The binder covered a patch on the ascorbate-specific phosphotransferase enzyme IIB component from bacteria, made up of a glycine-rich loop, the helix following it, a nearby lysine and a loop bearing isoleucine and methionine.

Target sequence: MKTKVNILFVCGYGVGSSVMLQSVVQKALKKYSFEFEMEHTAAGEVGGFTGWADIYAISKKLIDVVSLDAGHGQYLIPIENIMDGETIGRQINEVVEAHFPEIISRT

Starting minibinder, 63 residues: SRKMSVRARMLARLLETGEYLTPRMVRDMILEALDDEGVEFIEDEINDLTREFLLKKAALRAQ

Co-folded model of the target and the binder:
Amino acid sequence: MKTKVNILFVCGYGVGSSVMLQSVVQKALKKYSFEFEMEHTAAGEVGGFTGWADIYAISKKLIDVVSLDAGHGQYLIPIENIMDGETIGRQINEVVEAHFPEIISRT
Amino acid sequence: SRKMSVRARMLARLLETGEYLTPRMVRDMILEALDDEGVEFIEDEINDLTREFLLKKAALRAQ
């Protein structure tokens, strides 16, 4: 039974911005009621996560150049500003509420 | 200016992270933040910002 969502962060300039993005979003998600795992990767390595990722948080400038075959169980959040963890966290929560309700409030 | 506002926000976020950041990681963060804000940047400005943020991070670890 699914108990957490797997979130993959992808930025346009490399691992450094992805690490920072993961940090600010992790803090923003503390107020929500679901379990999650987070990873970050470079754009060229996204394919290695297709069996693991539920939510792809990807820089908007990469949407058209990253080949994602997202199905009904995988969701994409375009990132406008990597420093706006509150907005990104809210978007993640909206996906969880709409598509992964079974993981909410179990903890 | 727009650059000054972005610099202030980047510094705040850099100081909040608990992770060790290499010079390349700081540069990646700066490039992404400036590009996200639509700010034109040149290589000398990126290098200066990277050095400034690394020095501030190092000073906080010392005290």

All structures and binding effects here were inferred by computation, and none was measured. Each round tested a replacement in the reference, meaning the best design so far, which at first was the starting binder.

## Round 1: position 16

The binder with E to W at position 16 was predicted to grip the target far less tightly. E16, in binder helix 1, had formed a salt bridge with target K27. Tryptophan could not supply that charge, and no reliable pose emerged.

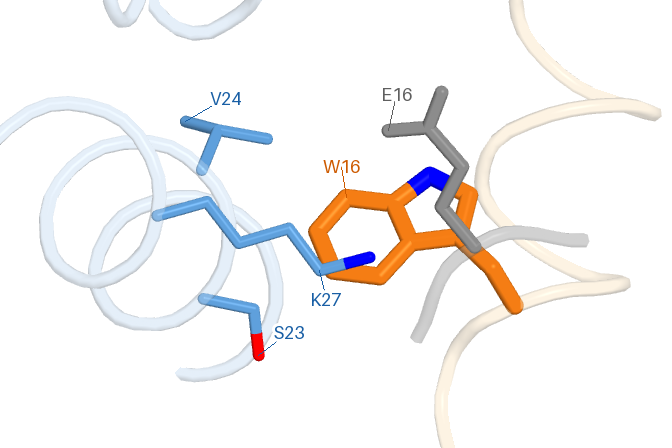
E to W at position 16 near target S23, V24 and K27, with the old side chain gray, the new one orange and target residues blue. Each close-up shows one of several predicted models, with close polar atoms joined by dashes; the text goes by what most predictions agree on, which may be fewer bonds.

## Round 2: position 16

What E to R at position 16 did to predicted binding was weaken it greatly. The binder could not be placed with confidence, plausibly because a positive side chain now faced the positive target K27.

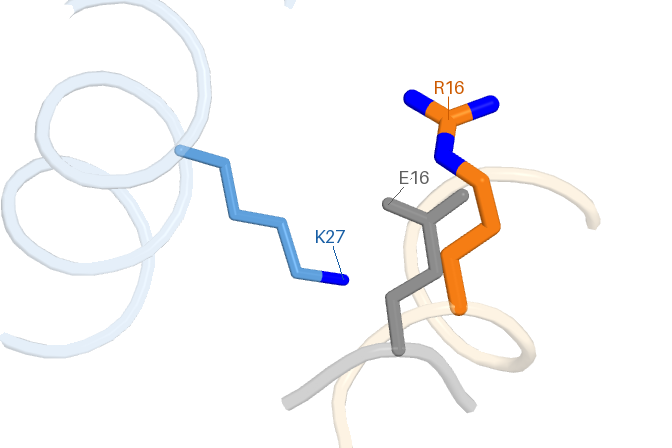
E to R at position 16, beside target K27.

## Round 3: position 25

For M to Y at position 25, the computed verdict was strongly destabilizing for binding. M25, in binder helix 2, had rested against target G16 and V19. The pose became uncertain; a rigid ring may have fitted poorly so close to the target's backbone.

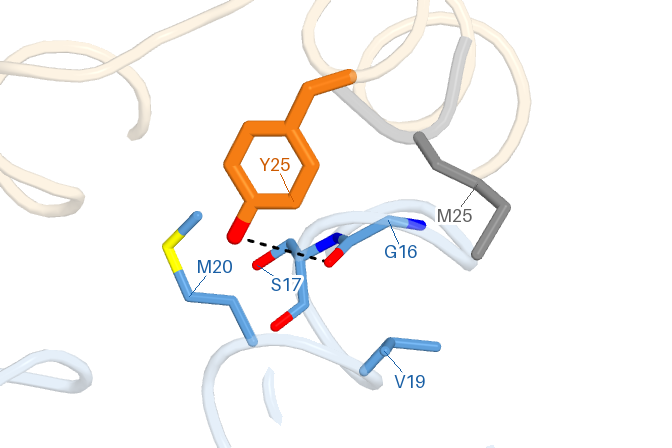
M to Y at position 25, with target G16, S17, V19 and M20.

## Round 4: position 32

With E to L at position 32, the binder was expected to associate far less readily than the reference. On the target, E32 had hydrogen-bonded to S59 and the backbone of G12 and Y13, and paired with K61. Leucine could offer none of these polar interactions, which likely explained the lack of a dependable pose.

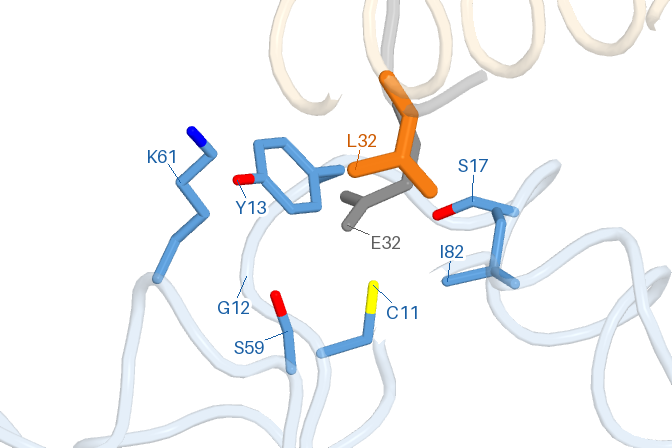
E to L at position 32, among target G12, Y13, S59 and K61.

## Round 5: position 35

The form with D to I at position 35 had a far looser predicted grip. Binder D35 had touched target Y13 and made a salt bridge with target K61. No convincing pose remained, suggesting that hydrophobic bulk could not substitute for the charge.

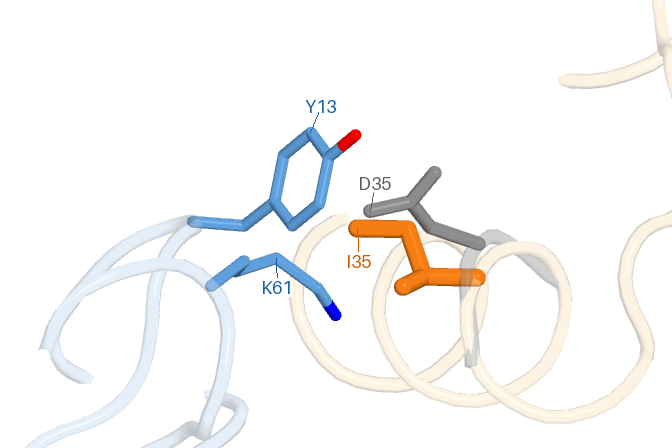
D to I at position 35, laid onto the earlier design's pose near target Y13 and K61.

## Round 6: position 36

The effect of D to N at position 36 was to strengthen predicted binding, and this variant became the reference. N36 still met target E80 and N81 and hydrogen-bonded to the I82 backbone, but gave up the salt bridge with K61. Binder E32 also lost its links to target S59 and K61. In exchange, binder L21 reached target V19, and the backbone of binder D28 bonded to target S17. A neutral amide may have sat more comfortably beside the acidic target E80.

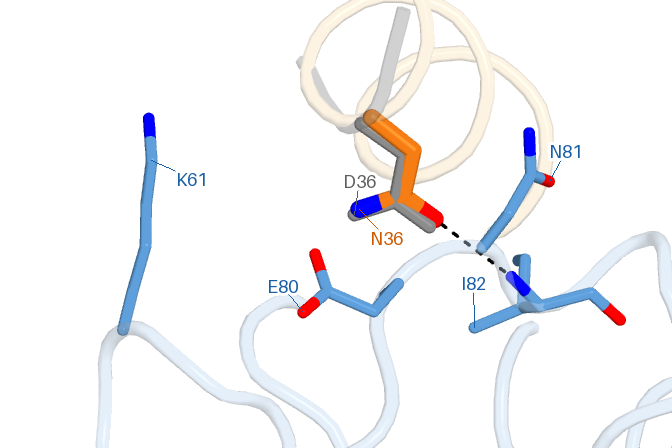
D to N at position 36, with target K61, E80, N81 and I82.

## Round 7: position 32

Replacing E with M at position 32 was computed to be highly destabilizing for binding. In the new reference, E32 hydrogen-bonded to target S17 as well as the G12 and Y13 backbone. Methionine had similar reach but lacked the oxygens, and the binder's placement was unresolved.

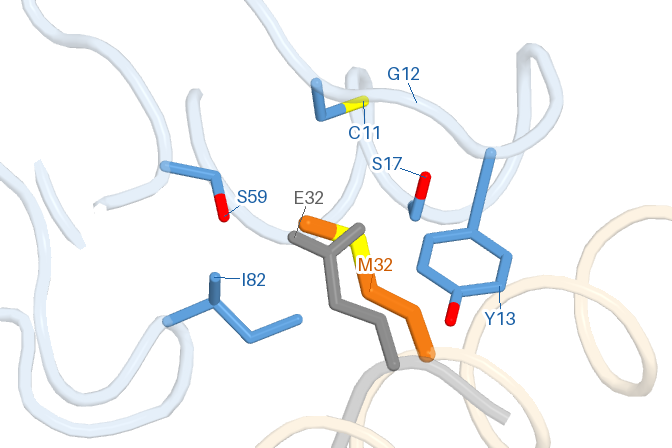
E to M at position 32, near target C11, G12, Y13 and S17.

## Round 8: position 37

The variant with E to Q at position 37 was predicted to associate far less readily. Q37 kept the hydrogen bond to target N81 and the contact with M83. Elsewhere, the binder's L21 and D28 gains from round 6 vanished, while D28 met target G16 and E32 regained target S59. These small shifts did not clearly explain so large a drop.

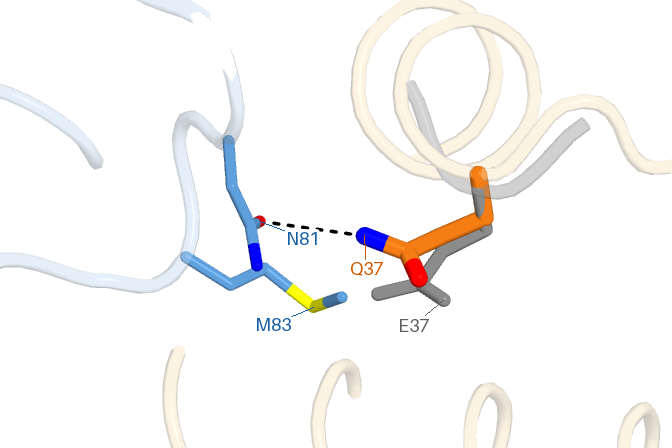
E to Q at position 37, beside target N81 and M83.

## Round 9: position 35

With D to W at position 35, the binder was modelled as holding on far less tightly, and its pose was unreliable. Like isoleucine, tryptophan removed the charge facing target K61, and any stacking on target Y13 apparently could not compensate.

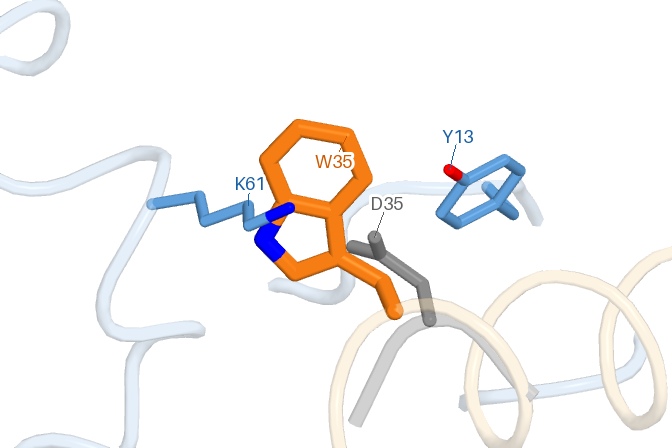
D to W at position 35, laid onto the earlier design's pose by target Y13 and K61.

## Round 10: position 33

What A to Q at position 33 did was sharply weaken predicted binding. The methyl of binder A33 had nestled against target M83. A longer, polar side chain probably lacked room there, and no trustworthy pose was found.

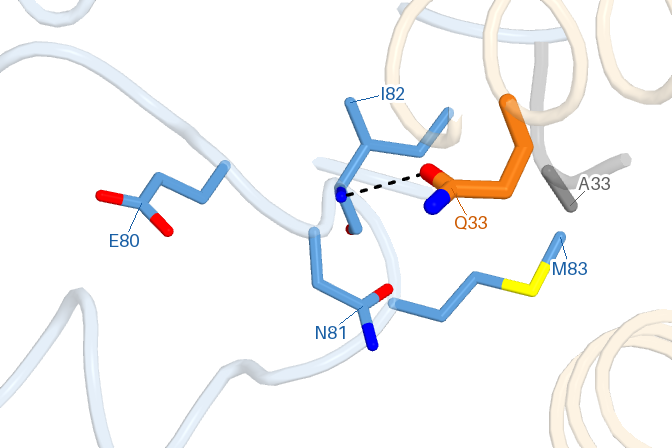
A to Q at position 33, facing target E80, N81, I82 and M83.

## Round 11: position 32

The computed verdict on E to Q at position 32 was strongly destabilizing for binding. Q32 kept the hydrogen bond to the target's G12 backbone but lost those to Y13 and S17, and binder E19 and L21 came away from target V19. Since the shape hardly changed, the loop seemed to need a carboxylate, whose oxygens both accept hydrogen bonds.

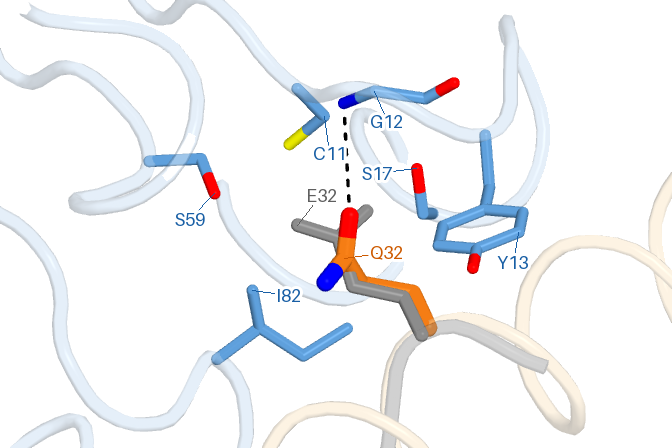
E to Q at position 32, with target C11, G12, Y13 and S17.

## Round 12: position 25

Carrying M to Q at position 25, the binder was expected to associate much less readily. It had no settled pose. Glutamine, similar in length but polar, presumably made a poor partner for target G16 and V19.

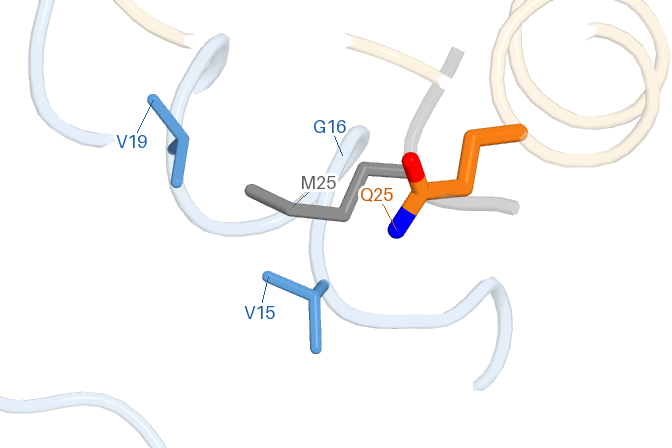
M to Q at position 25, near target V15, G16 and V19.

## Round 13: position 32

The form with E to K at position 32 was predicted to grip far more weakly and could not be positioned reliably. Lysine brought a positive hydrogen-bond donor to where target G12, Y13 and S17 appeared to favor a negative acceptor.

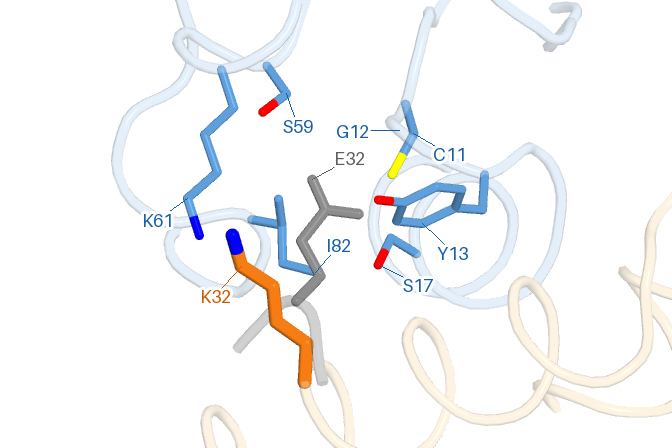
E to K at position 32, among target G12, Y13, S17 and K61.

## Round 14: position 21

The effect of L to K at position 21 was a steep fall in predicted binding. L21, in the binder's loop, had leaned on target V19. The pose became doubtful, perhaps because a charge was costly against that nonpolar side chain.

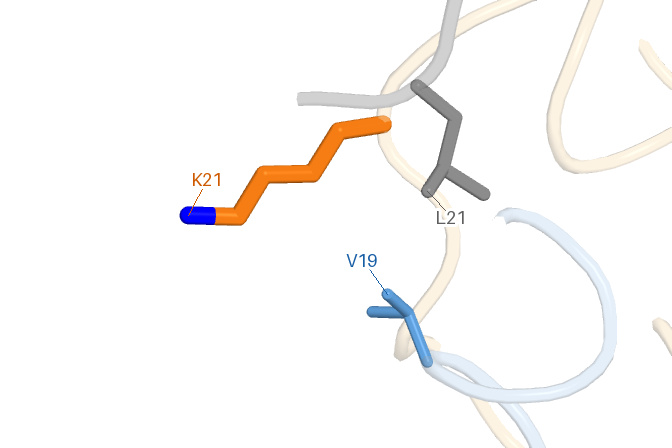
L to K at position 21, beside target V19.

## Round 15: position 36

Replacing N with S at position 36 was predicted to destabilize binding severely, leaving no clear pose. Serine was probably too short to preserve asparagine's contacts with target E80 and N81 and its bond to the I82 backbone.

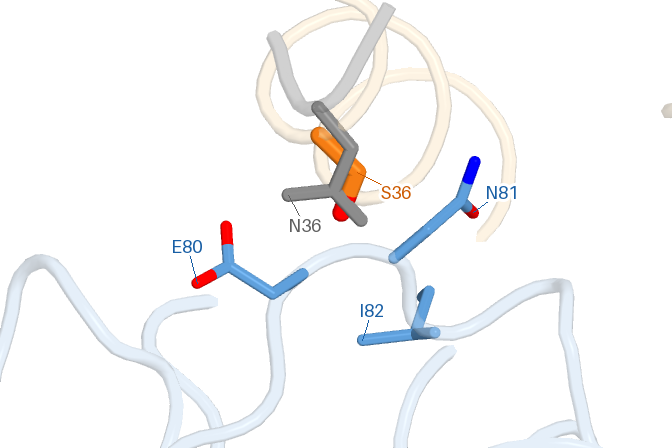
N to S at position 36, with target E80, N81 and I82.

## Round 16: position 29

With M to F at position 29, the binder was predicted to associate far more readily, and it became the reference, retaining N36. M29 had touched only target M20, whereas F29 also reached I82 and M83. The ring appeared to fill a hydrophobic hollow between the target's helix and loop. Binder T17 and L21 joined in against target M20 as binder R13 left it, and T17 hydrogen-bonded to target S23.

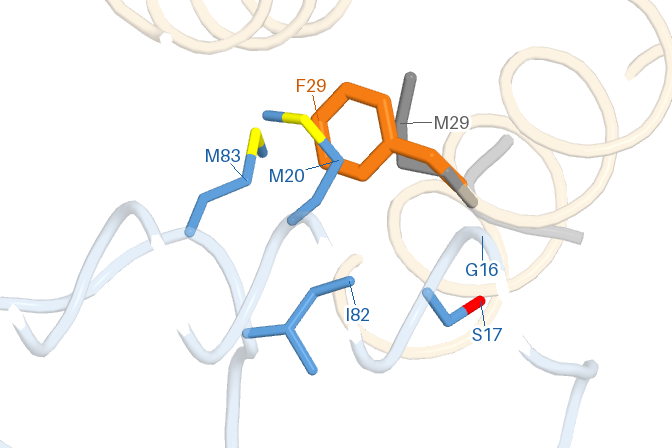
M to F at position 29, among target M20, I82 and M83.

## Round 17: position 17

The form with T to H at position 17 had a tighter predicted grip and was carried forward as the reference. H17 kept threonine's contact with target M20 and hydrogen bond to S23, and also lay against S23, V24 and K27. Its larger polar ring likely helped by covering more of that helix. Binder L14, E16 and D28 gained packing against target M20, K27 and G14 respectively, while binder R13 lost target V24 and binder E19 lost target V19.

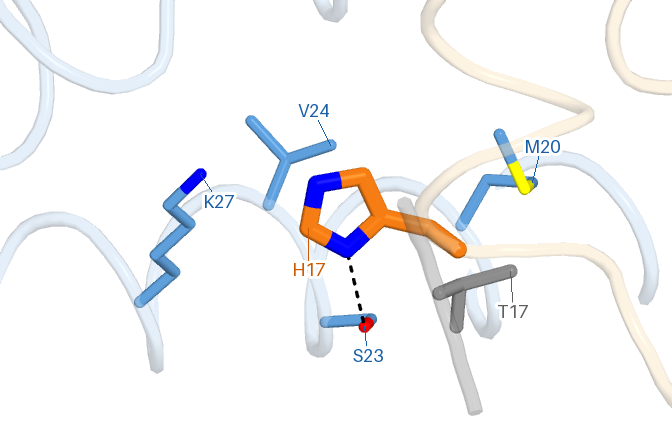
T to H at position 17, along target M20, S23, V24 and K27.

## Round 18: position 36

What N to D at position 36 did to predicted binding was weaken it greatly. N36 had met target E80, N81 and the I82 backbone, and restoring aspartate left the pose uncertain. Repulsion from target E80 would agree with round 6, although the contacts did not explain why the difference was larger here.

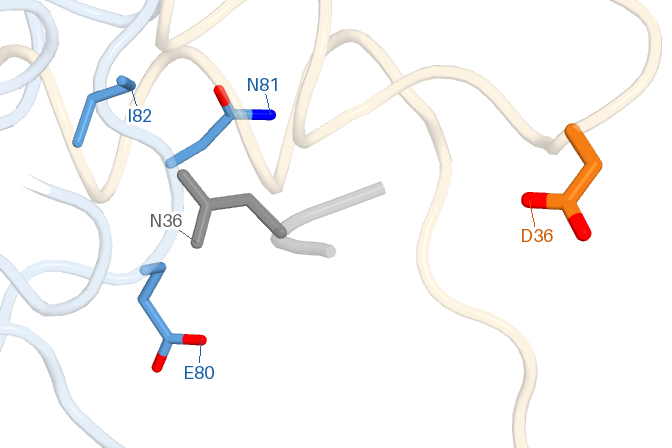
N to D at position 36, laid onto the earlier design's pose near target E80, N81 and I82.

## The best design and the target's preferences

The best design combined D to N at position 36, M to F at position 29 and T to H at position 17. It was predicted to bind far better than the start, with a confidently modelled interface.

Final sequence: SRKMSVRARMLARLLEHGEYLTPRMVRDFILEALDNEGVEFIEDEINDLTREFLLKKAALRAQ

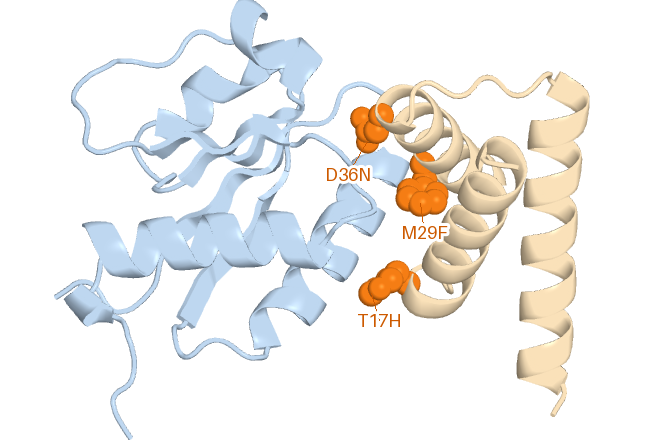
The whole final complex, with the target pale blue, the binder pale orange and side chains that differ from the start as orange spheres.

For polar contacts, the predictions favored glutamate at binder position 32 against the target's glycine-rich loop, supported by binder D28. They also favored acids at binder positions 16 and 35, opposite target K27 and K61, and glutamate at 37, but neutral asparagine at 36 beside target E80.

For packing, they favored phenylalanine at binder position 29 across target M20, I82 and M83, histidine at 17 along the target helix, leucine at 21 and methionine at 25 over target V19, and a small alanine at 33 against target M83. They argued against removing the charge at binder positions 16, 32, 35 or 37, using aspartate or serine at 36, and placing polar or bulkier side chains at 21, 25 or 33.